# A nanobody at the helical face of an ABC transporter ATP-binding protein

An arginine on a helix of this actinomycete ABC transporter ATP-binding protein offers a binder several kinds of chemistry: a charged tip, a hydrocarbon stem and an accessible backbone carbonyl. The binder here is a nanobody. All structures and binding changes described are a computational model's predictions, not experimental observations.

Target sequence: MVALRDASLELGRGETLALVGPSGAGKSTLLSLIGLLDSASSGEHVFMGHDVRRMAPSQQTALRRTAIGFVFQAFHLVPHLTARQNVELGLRARGMGKLVAAERAERALSRVGLHHRSDAYPSTLSGGEQQRVAIARATAVRPALLLCDEPTGNLDSRNSASVLALLTEERTPEGAMIIVTHDPDVAASCSRVITVSDGCTIERIR

Starting nanobody: QVQLVESGGGLVQVGGSLRLSCVVSGSIFSKNYIGWYRQAPGKRREMVADIFPSGSTEYAGSVKGRFTISRDNAKKTSYLQMNNVKPEDTGVYYCRLADSNIYWGQGTQVTVSS

Predicted starting complex, target first:
């Protein structure tokens, strides 16, 4: 398994960054570190002015829940929860009351065009609809950072275009985004592109 | 087929008021969220205000207290009342409707001058 050895990046407010490179190069490891899902064994990690490596695990969890939204290739919707309930999970995890979370979830689903499917279970949703639920889930908390891991990898071209448009539209002007992708057109739409190879990062100047 | 047409843009002096309209052709207006977005030259299109079928509203921090979004389901129209406008409010204003597809209007220009 390839570990990160010499990886470095900086991301400012409102920037979009594509992570590209071959399978196994360390893209998922890097995304997990950036997303506060895992800890670096060495180096520095500053997020929104916080030195992450000096934070207690509970502080890292709180920061992740308030500041970071995730969109995955495989959606990761809870199959026994409705679309609305899937969106509510993140809002409830941030301490929002049940009624407020339900209202916020309904608004988020309306923005992605799924208010009429709020009570549908994931098994009845198309892949494009499931990803719209996942986008609503990730963006309902209005995160400072949106992390996307191959967000169109399981979608046809029409749904892929719609999902990419939604990721752009649902991100706040100050919100940053990182997309792991193998699609050169997706990478070209980002303001910056970093290649991950053999656990190292290489940035091409645009 | 769904079409969104914005109107009411134009020149307005700093501190003045302007009312934008978005007329939706098609049957899906009353069941769907309507959003107003704006784009200044060289900047990304940004959300300004949303109104939901329930009547619930949300506003960008930069316009809260100055802009009011409303909807009239009988006329299939959303309105954006812009009060106390500032130079940074200059841009093209778009309405957005989302259902199975995402629909945008063509936009209406608002120019704020001193």
């Amino acid at each position: 398994m390839v570990a990160l050895r010499d990886a470095s990046l900086e991301l400012g407010r409102g920037e979009t960054l594509a992570l590209v490179g071959p399978s196994g190069a360390g893209k998922s490891t890097l995304l997990s570190l950036i997303g506060l899902l895992d800890s670096a064994s060495s180096g520095e990690h500053v997020f929104m002015g916080h030195d992450v490596r000096r934070m207690a695990p509970s502080q890292q969890t709180a920061l992740r829940r308030t500041a970071i939204g995730f969109v995955f290739q495989a959606f990761h919707l809870v199959p026994h929860l409705t679309a609305r309930q899937n969106v509510e999970l993140g809002l409830r995890a941030r301490g929002m009351g049940k009624l407020v979370a339900a209202e916020r979830a309904e608004r988020a689903l309306s923005r992605v065009g799924l208010h009429h499917r709020s009570d549908a279970y994931p098994s009845t949703l198309s892949g494009g609809e499931q990803q719209r639920v996942a986008i609503a889930r990730a963006t309902a908390v209005r995160p400072a950072l949106l992390l996307c891991d191959e967000p169109t990898g399981n979608l046809d071209s029409r749904n892929s275009a719609s999902v990419l448009a939604l990721l752009t539209e649902e991100r706040t002007p100050e919100g940053a985004m990182i997309i792991v992708t193998h699609d050169p057109d997706v990478a070209a739409s980002c303001s910056r592109v970093i290649t991950v190879s053999d656990g190292c990062t290489i940035e091409r100047i645009r | 087929q769904v079409q969104l047409v914005e109107s009411g843009g134009g020149l307005v002096q700093v501190g003045g008021s302007l009312r934008l309209s978005c007329v939706v052709s098609g049957s899906i207006f009353s069941k769907n969220y309507i959003g107003w977005y704006r784009q200044a030259p060289g900047k990304r299109r940004e959300m300004v205000a949303d109104i939901f079928p329930s009547g619930s509203t949300e506003y960008a921090g930069s316009v809260k207290g100055r802009f009011t979004i409303s909807r009239d389901n009988a006329k299939k129209t959303s309105y954006l009342q812009m009060n106390n406008v500032k130079p940074e409010d200059t841009g093209v204003y778009y309405c957005r409707l989302a259902d199975s597809n995402i629909y945008w209007g063509q936009g209406t220009q608002v120019t704020v001058s001193s």

Residues are numbered sequentially along each chain, without an antibody scheme. The arginine is target R111. Initially, binder Y33 lies against it, binder E58 pairs with its charge, and binder R96 hydrogen-bonds to its backbone. Every change is made in the nanobody, and each mutant is compared with the baseline, the best design so far.

## F to D at position 52

Binder F52, in CDR2, rests against target R107 and S110. Aspartate is predicted to diminish binding sharply, and the mutant has no reliable placement. An acid might seem suited to a nearby arginine, but a short carboxylate probably cannot replace the ring's broad surface. F52 stays.

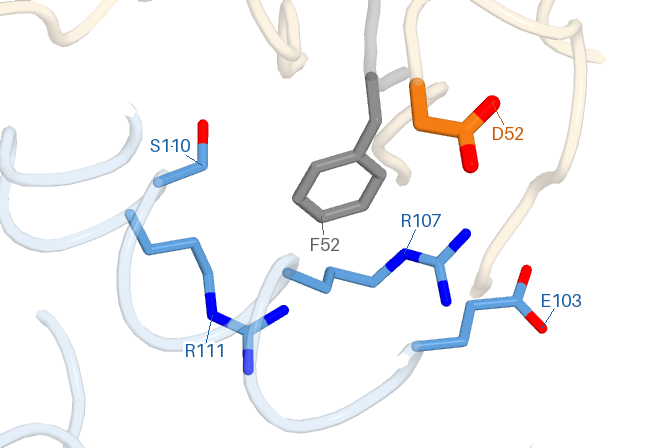
F to D at position 52, with the old side chain gray, the new one orange, and target E103, R107, S110 and R111 blue. The close-ups each come from a single predicted structure, whose polar contacts are dashed; some don't hold up in repeat predictions, and the text doesn't count them.

## I to P at position 102

In CDR3, binder I102 makes a hydrophobic contact with target L166. Proline is predicted to diminish binding greatly, leaving the docking uncertain. It has less reach and restricts the backbone, so it may spoil both the contact and the loop's shape. The baseline keeps I102.

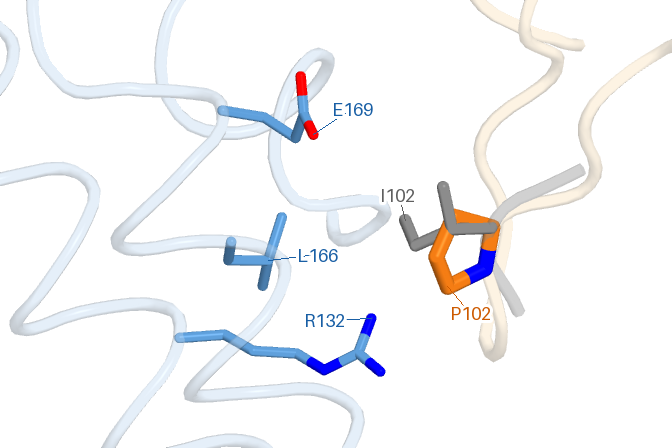
I to P at position 102, near target R132, L166 and E169.

## K to L at position 31, D to V at 99, S to Y at 100

The original residues hydrogen-bond through their backbones, K31 to target H115, and D99 and S100 to target R132. Together the changes are predicted to diminish binding severely and are dropped. No dependable complex emerges. New side chains may displace backbone contacts by reshaping a loop, though no single change can be blamed.

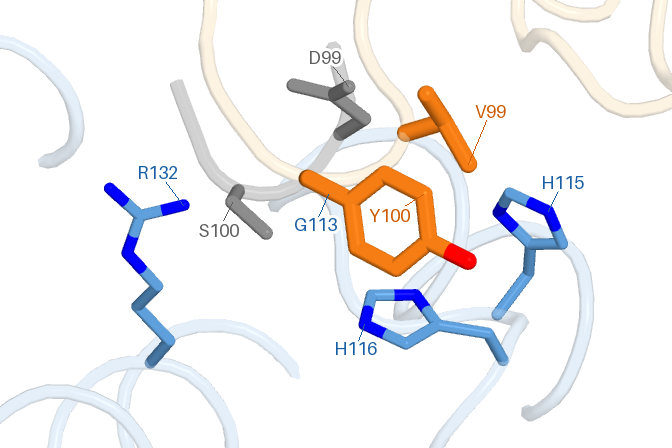
S to Y at position 100 and D to V at 99, overlaid on the baseline pose beside target G113, H115, H116 and R132.

## K to N at position 31, Y to Q at 33, F to E at 52

Binder K31 bonds to target H115, while Y33 and F52 between them cover target R107, S110 and R111. This mutant is predicted to diminish binding steeply, and its position is unresolved. Trading both rings for flexible polar chains plausibly removes too much packing. The baseline stands.

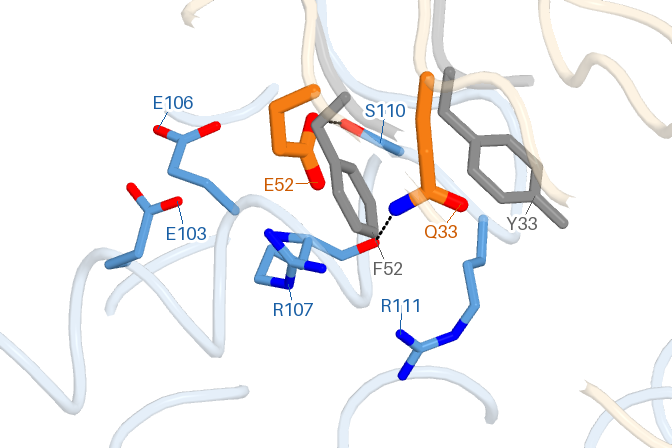
F to E at position 52 and Y to Q at 33, with target E103, E106, R107, S110 and R111.

## K to L at position 31, S to E at 100

The backbones of binder K31 and S100 bond to target H115 and R132, respectively. The pair of changes is predicted to diminish binding greatly and is not kept. Glutamate could in principle attract R132, but without a trustworthy pose, contacts cannot explain the result.

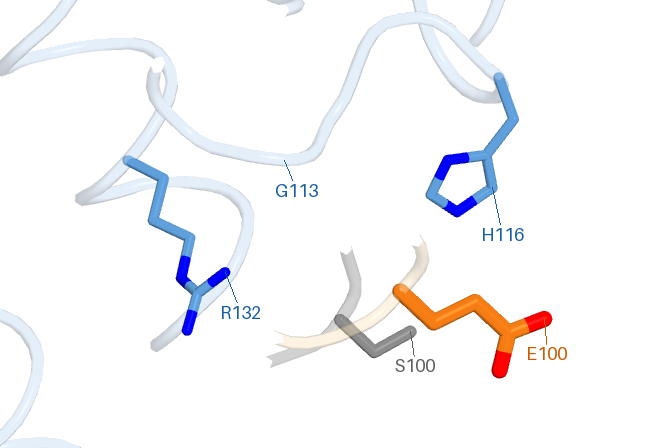
S to E at position 100, near target G113, H116 and R132.

## S to R at position 56

Binder S56, in CDR2, hydrogen-bonds to target R107. Arginine is predicted to boost binding, and this mutant becomes the baseline.

The longer side chain forms a salt bridge with target E103 and lies along R107, while binder P53 gains contact with target H115. These gains apparently outweigh the proximity of like charges, the loss of binder N32's packing against H115, and the loss of the backbone bonds from binder K31 and D99.

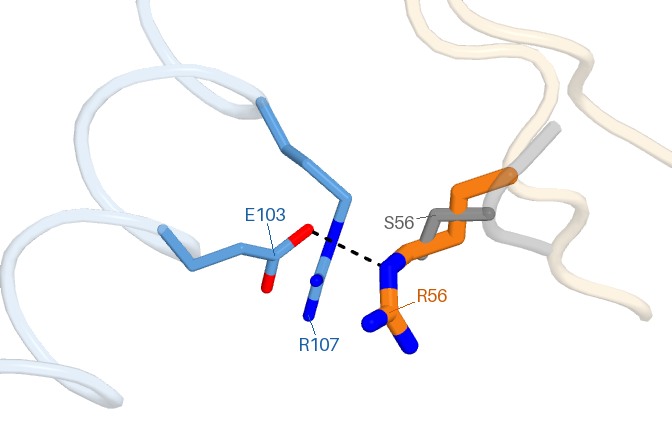
S to R at position 56, with target E103 and R107.

## S to G at position 100, N to G at 101

Binder S100 bonds through its backbone to target R132, which N101 only grazes. The glycine pair is predicted to boost binding and joins R56 in the baseline.

G100 now makes a main-chain hydrogen bond with the backbone of target G113. Glycine permits bends that other residues resist, which may let CDR3 settle against this target loop. The credit belongs to the pair, since neither change is tested alone.

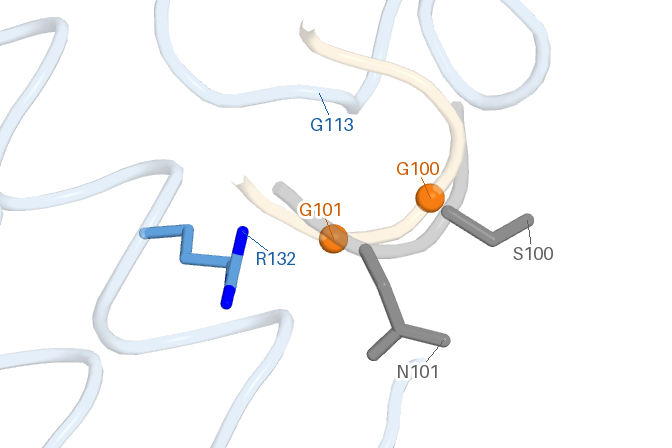
S to G at position 100 and N to G at 101, with target G113 and R132.

## Y to D at position 33, F to E at 52

In this baseline, binder Y33 contacts target S110 and hydrogen-bonds to R111 while lying against it; F52 spans those residues and R107. The acids are predicted to diminish binding sharply and are discarded. No credible pose results, suggesting again that complementary charge cannot substitute for aromatic packing here.

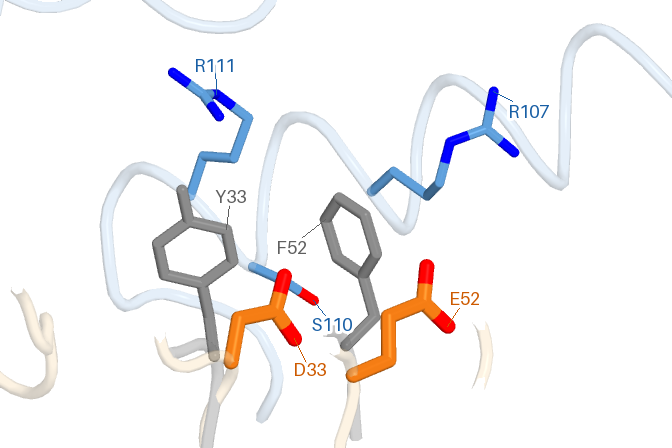
F to E at position 52 and Y to D at 33, superimposed on the baseline pose with target R107, S110 and R111.

## K to V at position 31, Y to H at 33, R to N at 96

Binder K31 now leans on target H116, and Y33 on S110 and R111. Binder R96 bonds to R111's backbone and forms salt bridges with target E169 and E170. The combination is predicted to diminish binding heavily, with no settled docking. Short, neutral asparagine is unlikely to reproduce arginine's links, although the other changes may contribute. None is retained.

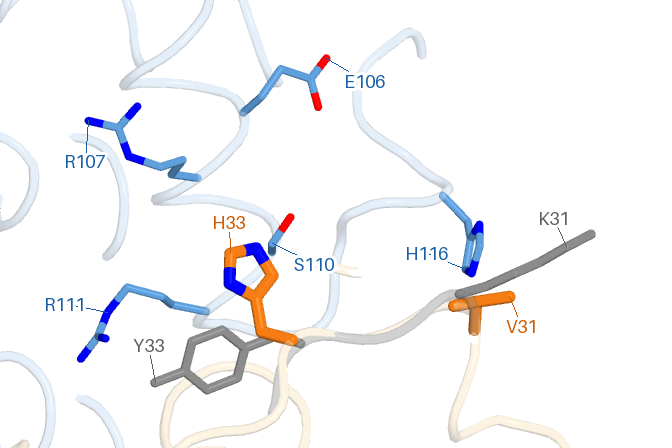
K to V at position 31 and Y to H at 33, placed on the baseline pose near target E106, R107, S110, R111 and H116.

## Y to W at position 33

Binder Y33, in CDR1, sits against target S110 and R111 and hydrogen-bonds to the latter. Tryptophan alone is predicted to diminish binding greatly, and the nanobody cannot be placed with confidence. Aromatic character seems insufficient: the larger ring may not fit against the helix. Y33 remains.

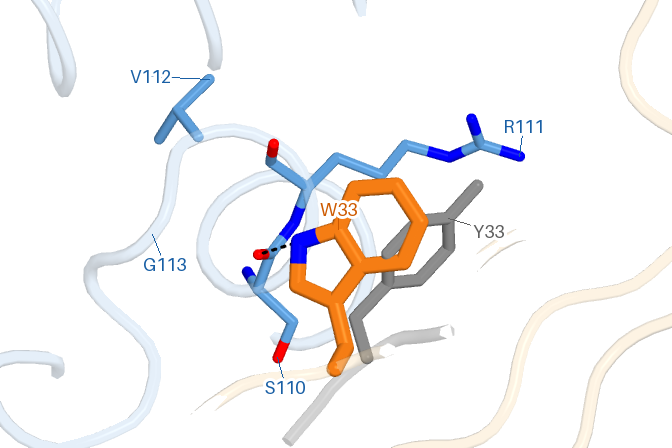
Y to W at position 33, with target S110, R111, V112 and G113.

## Y to R at position 33, D to T at 50

Both binder residues engage target R111, Y33 by packing and a hydrogen bond, D50 by a salt bridge. Replacing them is predicted to diminish binding severely, so the baseline holds. The pose is uncertain, but removing an acid and adding a positive charge beside R111 probably turns attraction into repulsion.

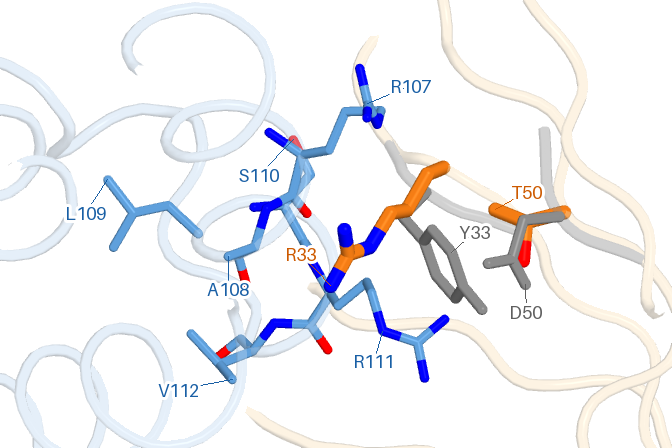
Y to R at position 33 and D to T at 50, overlaid on the baseline pose along target R107 through V112.

## R to S at position 56, A to G at 98

Binder R56 pairs with target E103 and lies along R107, while A98 brushes target S110, R111 and G113. These changes are predicted to diminish binding by a wide margin and are set aside.

S56 hydrogen-bonds to E103 and R107, and G98 skims S110 and G113. Binder E58 gains a salt bridge with target R142 but stops packing against R107. Binder F52 loses its packing with S110, and binder W104 its hydrogen bond to target E169. The cost may lie in this scattered loosening, which cannot be assigned to either change.

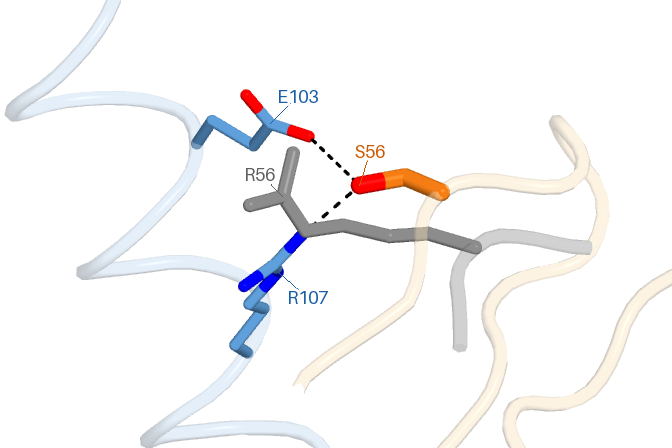
R to S at position 56, with target E103 and R107.

## F to Y at position 52, R to S at 56, D to N at 99

Binder F52 covers target R107, S110 and R111, R56 reaches target E103 and R107, and D99 lightly touches target G113. This mutant is predicted to boost binding and becomes the baseline.

Y52 keeps a ring against R107 and R111, binder P53 picks up S110, and S56 hydrogen-bonds to R107. N99 still has only a glancing contact with G113. The contacts do not clearly explain the gain, but the E103 salt bridge is evidently dispensable in this setting.

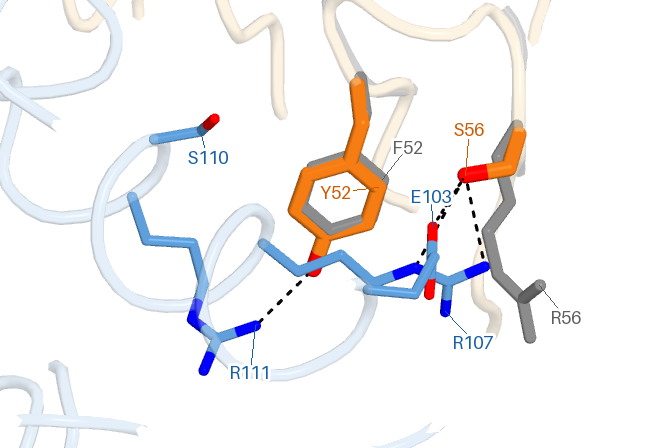
F to Y at position 52 and R to S at 56, with target E103, R107, S110 and R111.

## Y to F at position 33, Y to Q at 52, P to N at 53

Binder Y33 meets target S110 and R111, Y52 meets R107 and R111, and P53 meets S110 and H115. The changes are predicted to diminish binding greatly and are not adopted.

F33 preserves the old packing, but Q52 retains only R107, and N53 finds no lasting partner. New polar links, from binder D50 and the S56 backbone to R107 and from binder E58 to R111, apparently fail to repay the lost CDR2 surface.

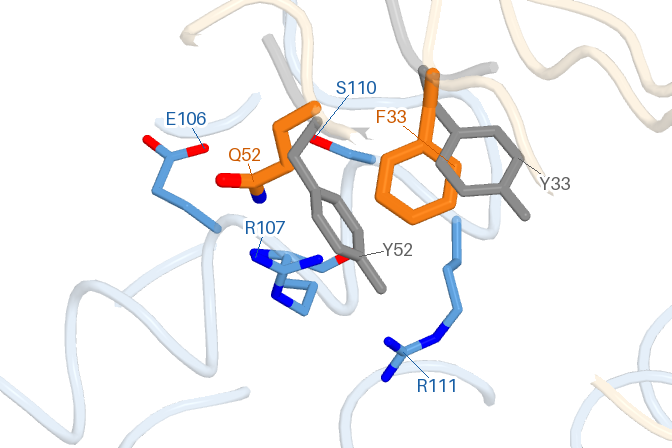
Y to Q at position 52 and Y to F at 33, with target E106, R107, S110 and R111.

## Y to P at position 52

Binder Y52 lies across target R107 and R111. Proline is predicted to diminish binding, so tyrosine stays.

P52 packs against R107 alone. Binder D50 gains a salt bridge to that arginine, and binder S56 now bonds to it through the backbone instead of the side chain. Proline's small ring likely supplies only part of the surface an aromatic ring provides.

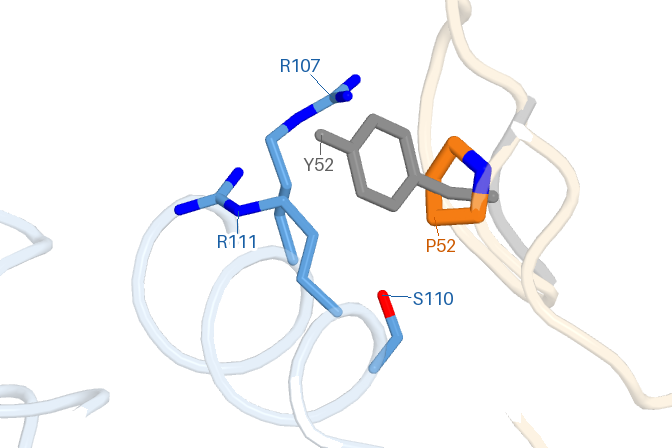
Y to P at position 52, with target R107, S110 and R111.

## The resulting design

The best design overall: QVQLVESGGGLVQVGGSLRLSCVVSGSIFSKNYIGWYRQAPGKRREMVADIYPSGSTEYAGSVKGRFTISRDNAKKTSYLQMNNVKPEDTGVYYCRLANGGIYWGQGTQVTVSS

It carries F to Y at position 52, D to N at 99, S to G at 100 and N to G at 101, with position 56 back at serine. Together these changes are predicted to boost binding greatly over the start, and the interface is modelled with confidence.

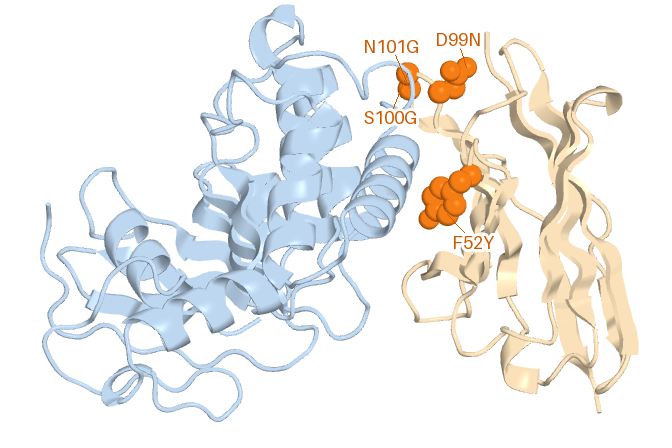
The whole final complex, with the target pale blue, the binder pale orange and side chains that differ from the start as orange spheres.

## What this target wants

The predictions favor aromatic packing over target R107, S110 and R111: tyrosine at binder position 33 and tyrosine or phenylalanine at 52, with P53 alongside and acidic E58 pairing with R107. Position 56 can take serine or arginine, depending on the accompanying changes.

In CDR3, they favor glycines at 100 and 101, with the G100 backbone bonding to target G113 and R132. The favored design also keeps positive R96 between target R111's backbone and E169, and hydrophobic I102 against target V112 and L166. From the binder framework, W104 engages E169 and R44 bonds to the backbone of target T168, R171 and T172, though these positions, like 58, are untested.

The predictions argue against trading the rings for acids merely because arginines lie opposite, enlarging position 33 to tryptophan, or placing proline at 52 or 102. On this charged surface, they favor charge pairing that accompanies close packing.